# Variants of a nanobody designed against human RPUSD3

The target is mitochondrial mRNA pseudouridine synthase RPUSD3: LGVRPVPEDAGFGTEARHQRQPRGSCQRSGPLGDQPFAGLLPKNLSREELVDALRAAVVDRKGPLVTLNKPQGLPVTGKPGELTLFSVLPELSQSLGLREQELQVVRASGKESSGLVLLSSCPQTASRLQKYFTHARRAQRPTATYCAVTDGIPAASEGKIQAALKLEHIDGVNLTVPVKAPSRKDILEGVKKTLSHFRVVATGSGCALVQLQPLTVFSSQLQVHMVLQLCPVLGDHMYSARVGTVLGQRFLLPAENNKPQRQVLDEALLRRLHLTPSQAAQLPLHLHLHRLLLPGTRARDTPVELLAPLPPYFSRTLQCLGLRLQ

The starting nanobody, numbered sequentially, is: EVQLVESGGGLVKPGGSLRLSCAASGHYFSEHAAAWFRQAPGKEREFVSAISNNGDTWTARSVKGRFTISRDNAKNSLYLQMNSLRAEDTAVYYCAAVPGLEEFYDAHAYDYWGQGTLVTVSS

Modelled complex:
Amino acid sequence: LGVRPVPEDAGFGTEARHQRQPRGSCQRSGPLGDQPFAGLLPKNLSREELVDALRAAVVDRKGPLVTLNKPQGLPVTGKPGELTLFSVLPELSQSLGLREQELQVVRASGKESSGLVLLSSCPQTASRLQKYFTHARRAQRPTATYCAVTDGIPAASEGKIQAALKLEHIDGVNLTVPVKAPSRKDILEGVKKTLSHFRVVATGSGCALVQLQPLTVFSSQLQVHMVLQLCPVLGDHMYSARVGTVLGQRFLLPAENNKPQRQVLDEALLRRLHLTPSQAAQLPLHLHLHRLLLPGTRARDTPVELLAPLPPYFSRTLQCLGLRLQ
Amino acid sequence: EVQLVESGGGLVKPGGSLRLSCAASGHYFSEHAAAWFRQAPGKEREFVSAISNNGDTWTARSVKGRFTISRDNAKNSLYLQMNSLRAEDTAVYYCAAVPGLEEFYDAHAYDYWGQGTLVTVSS
Repeated sequence: LGVRPVPEDAGFGTEARHQRQPRGSCQRSGPLGDQPFAGLLPKNLSREELVDALRAAVVDRKGPLVTLNKPQGLPVTGKPGELTLFSVLPELSQSLGLREQELQVVRASGKESSGLVLLSSCPQTASRLQKYFTHARRAQRPTATYCAVTDGIPAASEGKIQAALKLEHIDGVNLTVPVKAPSRKDILEGVKKTLSHFRVVATGSGCALVQLQPLTVFSSQLQVHMVLQLCPVLGDHMYSARVGTVLGQRFLLPAENNKPQRQVLDEALLRRLHLTPSQAAQLPLHLHLHRLLLPGTRARDTPVELLAPLPPYFSRTLQCLGLRLQ
Repeated sequence: EVQLVESGGGLVKPGGSLRLSCAASGHYFSEHAAAWFRQAPGKEREFVSAISNNGDTWTARSVKGRFTISRDNAKNSLYLQMNSLRAEDTAVYYCAAVPGLEEFYDAHAYDYWGQGTLVTVSS
């Protein structure tokens, strides 16, 4: 039983006296200047600094496997000359004492998300795990769990999100667009049916902490899946504008008419996050690959679980909103 | 369905060059990531090089500096320029494509595959 905080005095039922509200759990950090959120990569990172950051981001090493907690905003691939995860793998391998072994990417979170990256110094291990993940997805057995904070609370506490998606190139930007009632030709030419499972872990302040388990692979599918639930991911500056509000009711806007723009949060939410509108326009995407399941080393072993800690900005948001993981 | 047909393979001496081509059908090829993979006899399929729909590239360490991927979306075509060829480059080379995938290095993520073109590097 232990020590239980006592509800304060009778008459005494005033919320201020008996508050277990998370007021003390959300605080305004000092000035948020031009770098409003802790834990983001600096924009002018040198190659050596990126390698150092990735070495510090290692969360596990088991045999040939190296697991990173990738910072938000680091691209996995990119144009020649760009600093990307893939481009610095040789230097990272050297930094980890694997000089003669090439690290290969087995699985990674995308550019805008943060979280687990699985690397292997053994090509056979990389191939085997890639097969494992593909088989699991095709069997609708999730192996990856993302955490997200959403602006809005899904109507159901858990469920499936299915959508046919295509990629459109508009004004130099690749956009993921839902396709209603796709034709046979659309499907044959690459419109892909996507599927994710979701579960609401906590709600507070009009927001939800949501677990998302993709069962397909498609660019930005989780962001668009949450837009389709009228609950955009916090920090989604690509797709959140597709959710409109009229008289307090949310609805979907046509994707072709609602190009990327900085997410707009209502005033009550800005106050709870202790953010100005200008700072909110710089919110990082709150989508984090938190958990991966790997096959056990023996046939009878339980799956091995890999975890990546939430980034500091993500944890701050949870504290401000009174949300708790698990 | 995107259909992919490779061409340009053949026999070449060590140190020589080849240019592989992959012709794609389908209106949406410009919206796909595309890649070359290869498979030597008795070995697993191996990533060679990939290019995004925006032209971003990456190339396996074993062929970096020797092989260059490119695409021409107006012609629905993917290319692999192979220079300084070595005996270990002998393999069947496959063109692959996938809509909407950002992680282009995983062969198991690609939806569409060509039939392959044989490259033999031999004296």

All structures and binding effects here are computed, not measured, and may be mistaken.

## 1. p.Glu31Arg + p.Thr59Tyr

Binder Glu31 (CDR1) and Thr59 (CDR2) only graze target Leu167 and Phe86, respectively. The variant should bind more tightly than the starting design, and becomes the baseline. Arg31 rests against target Glu189, while Tyr59 stays peripheral. A positive charge probably suits that acidic neighbor, although paired mutations prevent assigning credit.

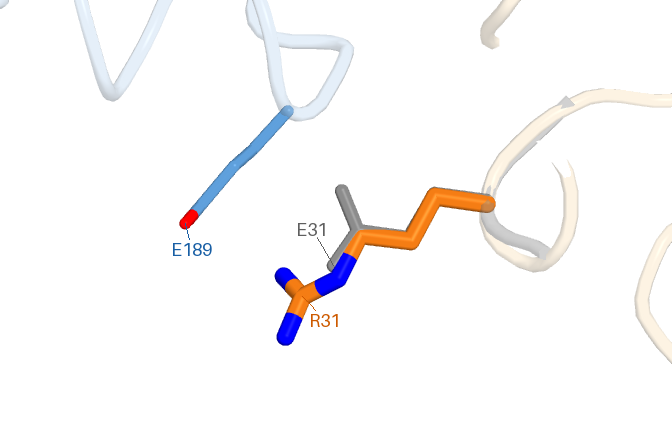
p.Glu31Arg beside target Glu189, with the old side chain overlaid in gray, the new one in orange and the target in blue. Here and below, any dashes link polar atoms that lie close in one sampled model; some don't hold up in repeat predictions, and the text doesn't count them.

## 2. p.Glu102Ser + p.Asp106Ser

In CDR3, Glu102 lies against target Ser219, and Asp106 against target Gln130. This variant is predicted to be affinity-lowering. Ser102 only skims target Val217 and Ser106 hardly reaches Gln130, suggesting that serine is too small.

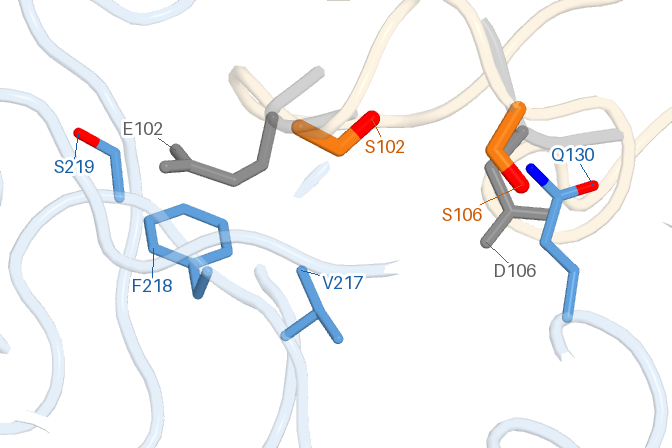
p.Glu102Ser + p.Asp106Ser with target Gln130, Val217 and Ser219.

## 3. p.Arg31Glu + p.Asp111Lys

Binder Arg31 contacts target Glu189, and Asp111 (CDR3) forms a salt bridge with target Lys192. The mutated binder is expected to engage less tightly than the baseline. It adopts a different pose, with Glu31 disengaged and Lys111 against target Phe86. Both charge reversals plausibly repel the former partners.

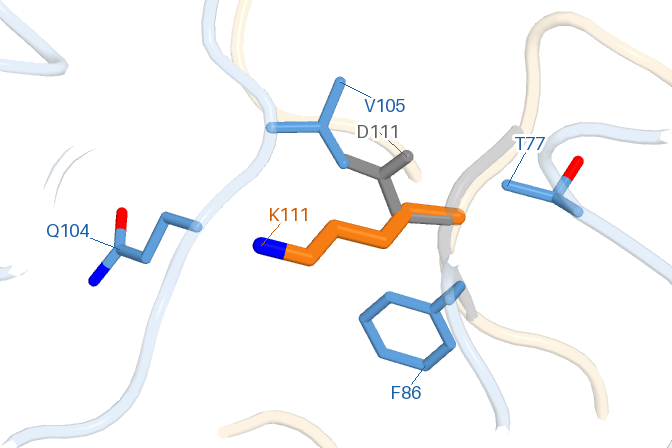
p.Asp111Lys near target Phe86 and Val105, with the old binder overlaid on the new pose.

## 4. p.Val98Glu + p.Glu102Asp

In CDR3, Val98 scarcely reaches target Lys192, while Glu102 meets target Ser219. Affinity is estimated to be higher than the baseline's, and both mutations are kept. Glu98 forms a salt bridge with Lys192, and Asp102 hydrogen-bonds to Ser219 and, through its backbone, to target Thr77. Binder Asp111 also pairs with target Arg138. Better matching of polar groups is the likely reason.

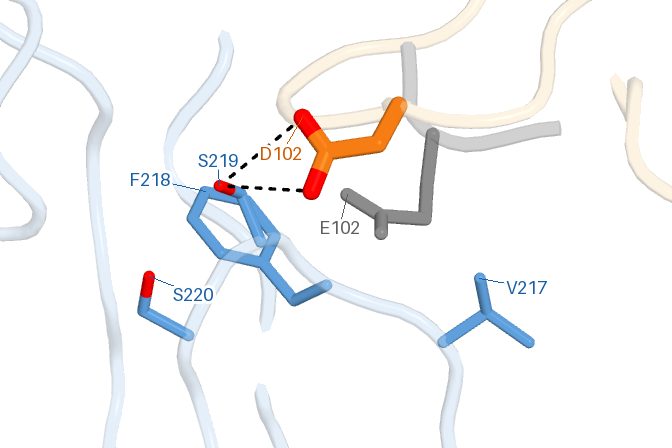
p.Glu102Asp with target Val217 through Ser220.

## 5. p.His32Thr + p.His108Trp

His32 (CDR1) brushes target Glu189 and Gly190, while His108 (CDR3) lies along a target helix at Ser127, Gln130, Lys131 and Thr134. The pair is predicted to leave binding about unchanged, so the baseline stays. Thr32 makes no lasting contact, but Trp108 keeps the same partners, suggesting room for a larger ring.

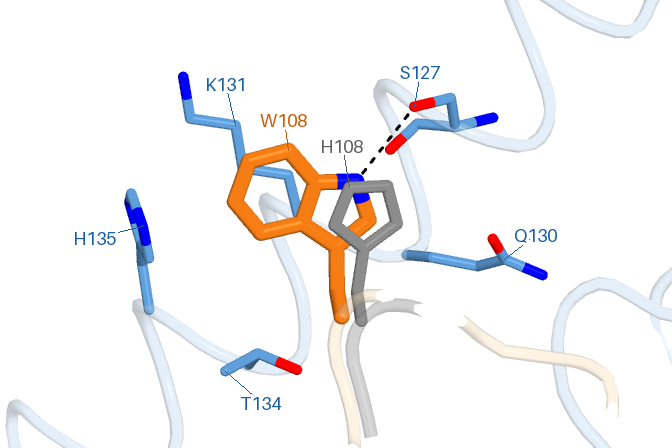
p.His108Trp with target Ser127, Gln130, Lys131 and Thr134.

## 6. p.His32Met + p.Glu103Leu

Binder His32 lightly contacts target Glu189 and Gly190, as Glu103 (CDR3) does target Val76. The variant should bind less tightly than the baseline. Leu103 nestles against target Val76 and Ala108, but Met32 disengages and binder Arg31 loses a salt bridge to target Glu168. Such polar losses may outweigh the added hydrophobic contact.

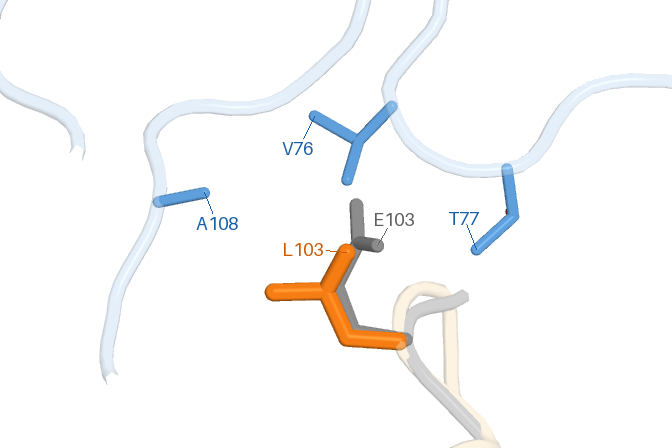
p.Glu103Leu with target Val76, Thr77 and Ala108.

## 7. p.Trp58Asp + p.Asp102Leu

Trp58 (CDR2) covers target Gly78 and hydrogen-bonds to its backbone, while binder Asp102 bonds to target Thr77 and Ser219. This variant is computed to be strongly affinity-lowering. Asp58 keeps the Gly78 bond, and Leu102 touches Ser219 but loses its hydrogen bonds. Removing the ring, the polar group at 102, or both could be responsible.

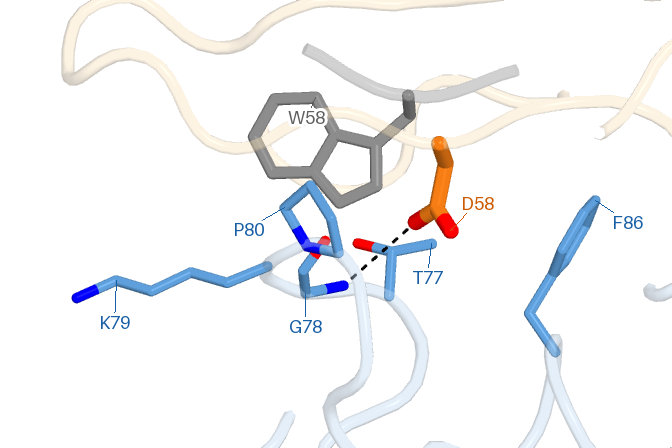
p.Trp58Asp with target Thr77 through Pro80 and Phe86.

## 8. p.His32Phe + p.Trp58Tyr

Binder His32 sits at the edge of target Glu189 and Gly190, and Trp58 lies over target Gly78. The mutated binder is expected to engage slightly more tightly, and becomes the baseline. Phe32 settles against both neighbors, while Tyr58 spans target Thr77 and Gly78 without the backbone bond. Ring contact may matter more here than that bond.

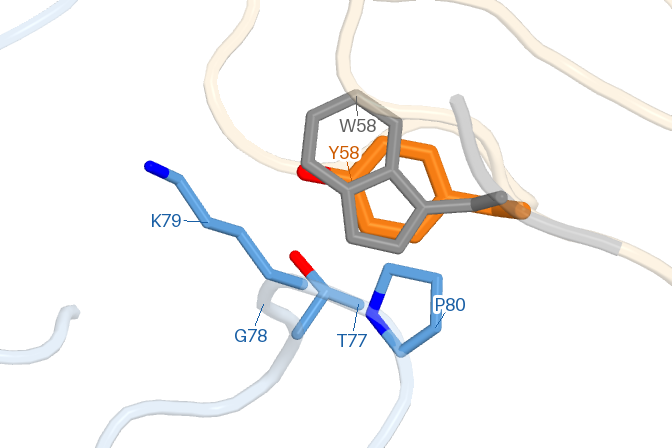
p.Trp58Tyr with target Thr77 through Pro80.

## 9. p.Arg31Tyr + p.Ala109Asp

Binder Arg31 engages target Glu168 and the Glu189 backbone but sits near the target's like-charged Lys166. Ala109 (CDR3) grazes target Thr134. Estimated affinity is close to that of the baseline, which is retained. Tyr31 leans on Glu189 and Asp109 pairs with target Arg137, so a salt bridge gained may offset the one lost.

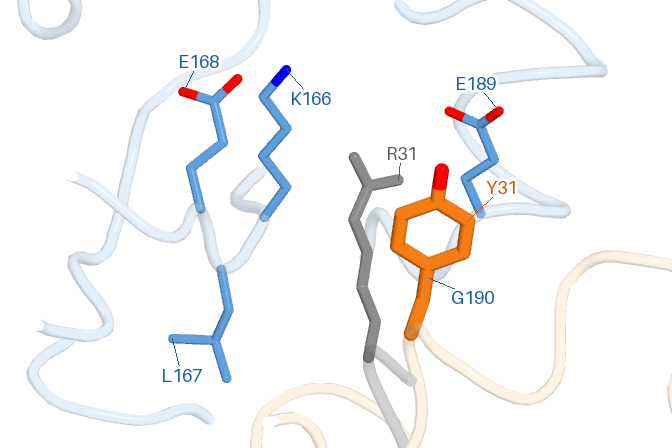
p.Arg31Tyr with target Lys166, Glu168 and Glu189.

## 10. p.His27Ile + p.Ala109Gln

His27 (CDR1) rests on target Leu188, while binder Ala109 hardly reaches target Thr134. The pair is predicted to strengthen binding and is carried forward. Ile27 keeps the Leu188 contact, Gln109 reaches target Val217, and binder Tyr28 gains a backbone-to-backbone hydrogen bond with Leu188. A hydrophobic partner for leucine and a longer reach at 109 may both help.

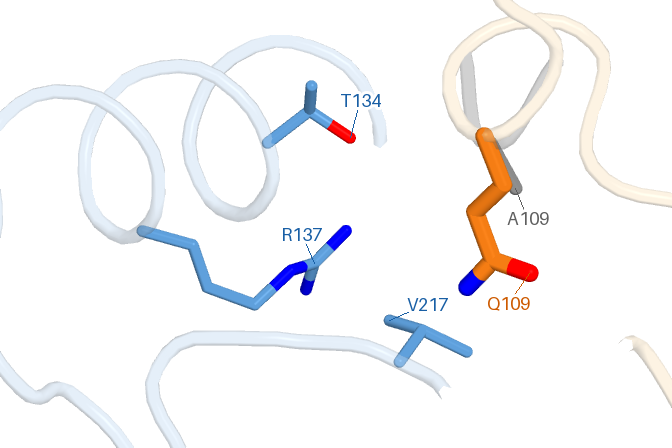
p.Ala109Gln with target Thr134, Arg137 and Val217.

## 11. p.Asp56Gly + p.Glu103Asp

Asp56 (CDR2) forms a salt bridge with target Lys79, and binder Glu103 now lies against target Val76. The variant should bind less tightly than the baseline. Gly56 cannot form the bridge and Asp103 falls out of contact, so lost charge and reach are likely causes.

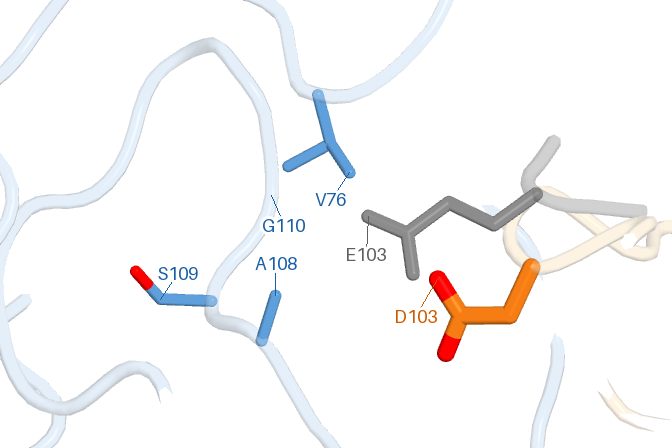
p.Glu103Asp with target Val76 and Ala108.

## 12. p.Tyr58Gln + p.Leu101Phe

Binder Tyr58 covers target Thr77 and Gly78, while Leu101 (CDR3) skims target Val217. This variant is modelled as affinity-lowering. Gln58 trades ring contact for a hydrogen bond to the Gly78 backbone. Phe101 only brushes target Ser219, whose backbone bond with binder Gly100 disappears. Either disturbance could explain the result.

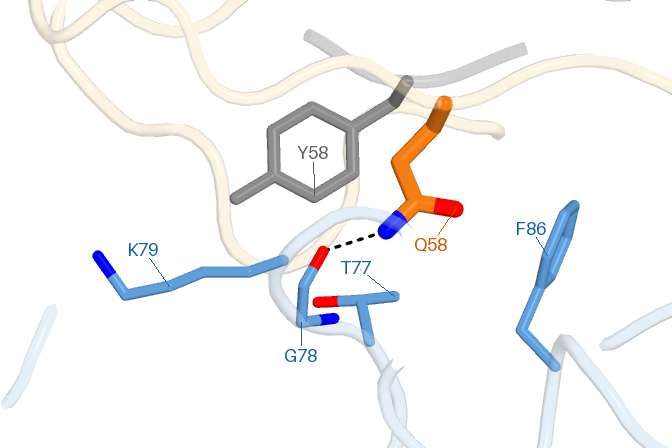
p.Tyr58Gln with target Thr77, Gly78, Lys79 and Phe86.

## 13. p.Asn53Met + p.Leu101Ile

Asn53 (CDR2) hydrogen-bonds to target Asn174, and binder Leu101 lightly touches target Val217. The mutated binder is expected to engage about as tightly as the baseline, which stays. Met53 meets target Leu167 and Ile101 sits more fully against Val217, perhaps compensating for the lost bond.

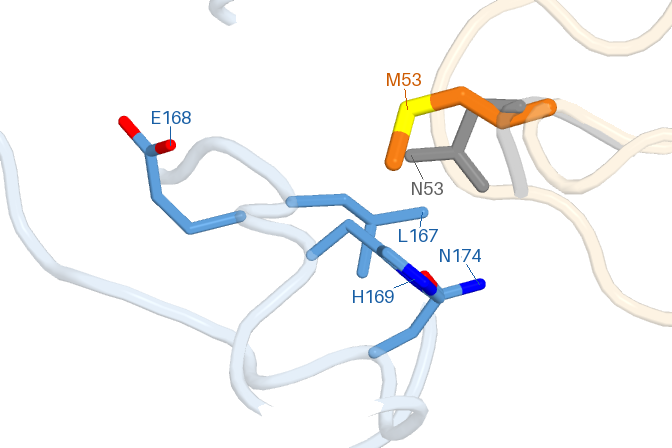
p.Asn53Met with target Leu167, His169 and Asn174.

## 14. p.Asn53Tyr + p.Asp106His

Binder Asn53 bonds to target Asn174, while Asp106 contacts target Gln130. Affinity is estimated to be slightly lower than the baseline's. Tyr53 lies along target Leu167 through His169, and His106 meets target Val105, Val106 and Gln130, both making hydrogen bonds. However, binder Phe32, Tyr58 and Gln109 lose contacts, so the added bulk may unsettle the fit elsewhere.

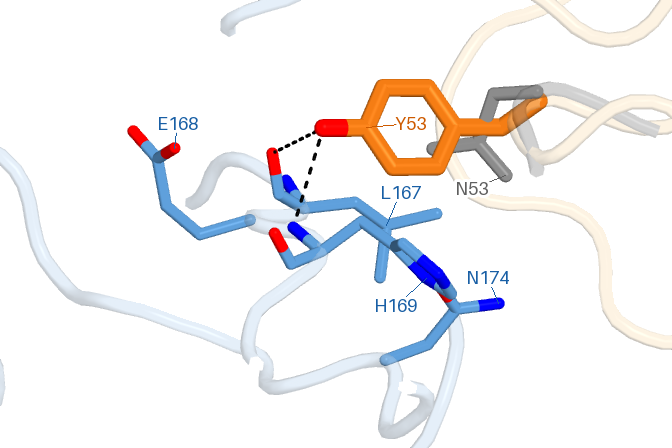
p.Asn53Tyr with target Leu167 through His169 and Asn174.

## The final design

Variant 10 is the best overall, and is predicted to bind far better than the start. It carries p.His27Ile + p.Glu31Arg + p.His32Phe + p.Trp58Tyr + p.Thr59Tyr + p.Val98Glu + p.Glu102Asp + p.Ala109Gln.

Its sequence is: EVQLVESGGGLVKPGGSLRLSCAASGIYFSRFAAAWFRQAPGKEREFVSAISNNGDTYYARSVKGRFTISRDNAKNSLYLQMNSLRAEDTAVYYCAAEPGLDEFYDAHQYDYWGQGTLVTVSS

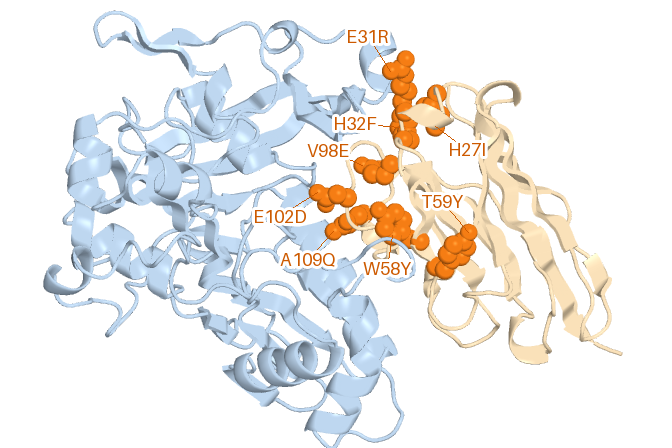
The final complex, with the target pale blue, the binder pale orange and side chains that differ from the start as orange spheres.

## What RPUSD3 wants from a binder

Because mutations come in pairs, preferences at single positions are inferences. The predictions favor acidic binder residues at 56, 98 and 111, facing target Lys79, Lys192 and Arg138, respectively. They also favor hydrogen bonds to target Ser219 from binder Asp102 and the Gly100 backbone.

Aromatic rings appear to suit binder position 58, over target Thr77 and Gly78, and position 108, along the target helix around Gln130. In CDR1, hydrophobic Ile27 and Phe32, together with Arg31, fit target Leu188 through Gly190, while Gln109 in CDR3 reaches target Val217.

The predictions disfavor an acid at binder position 31, a base at 111, glycine at 56, loss of the ring at 58, serine or leucine at 102, and the tested replacements of Glu103 and Asp106. They also caution against adding local contacts at the expense of those elsewhere in the interface.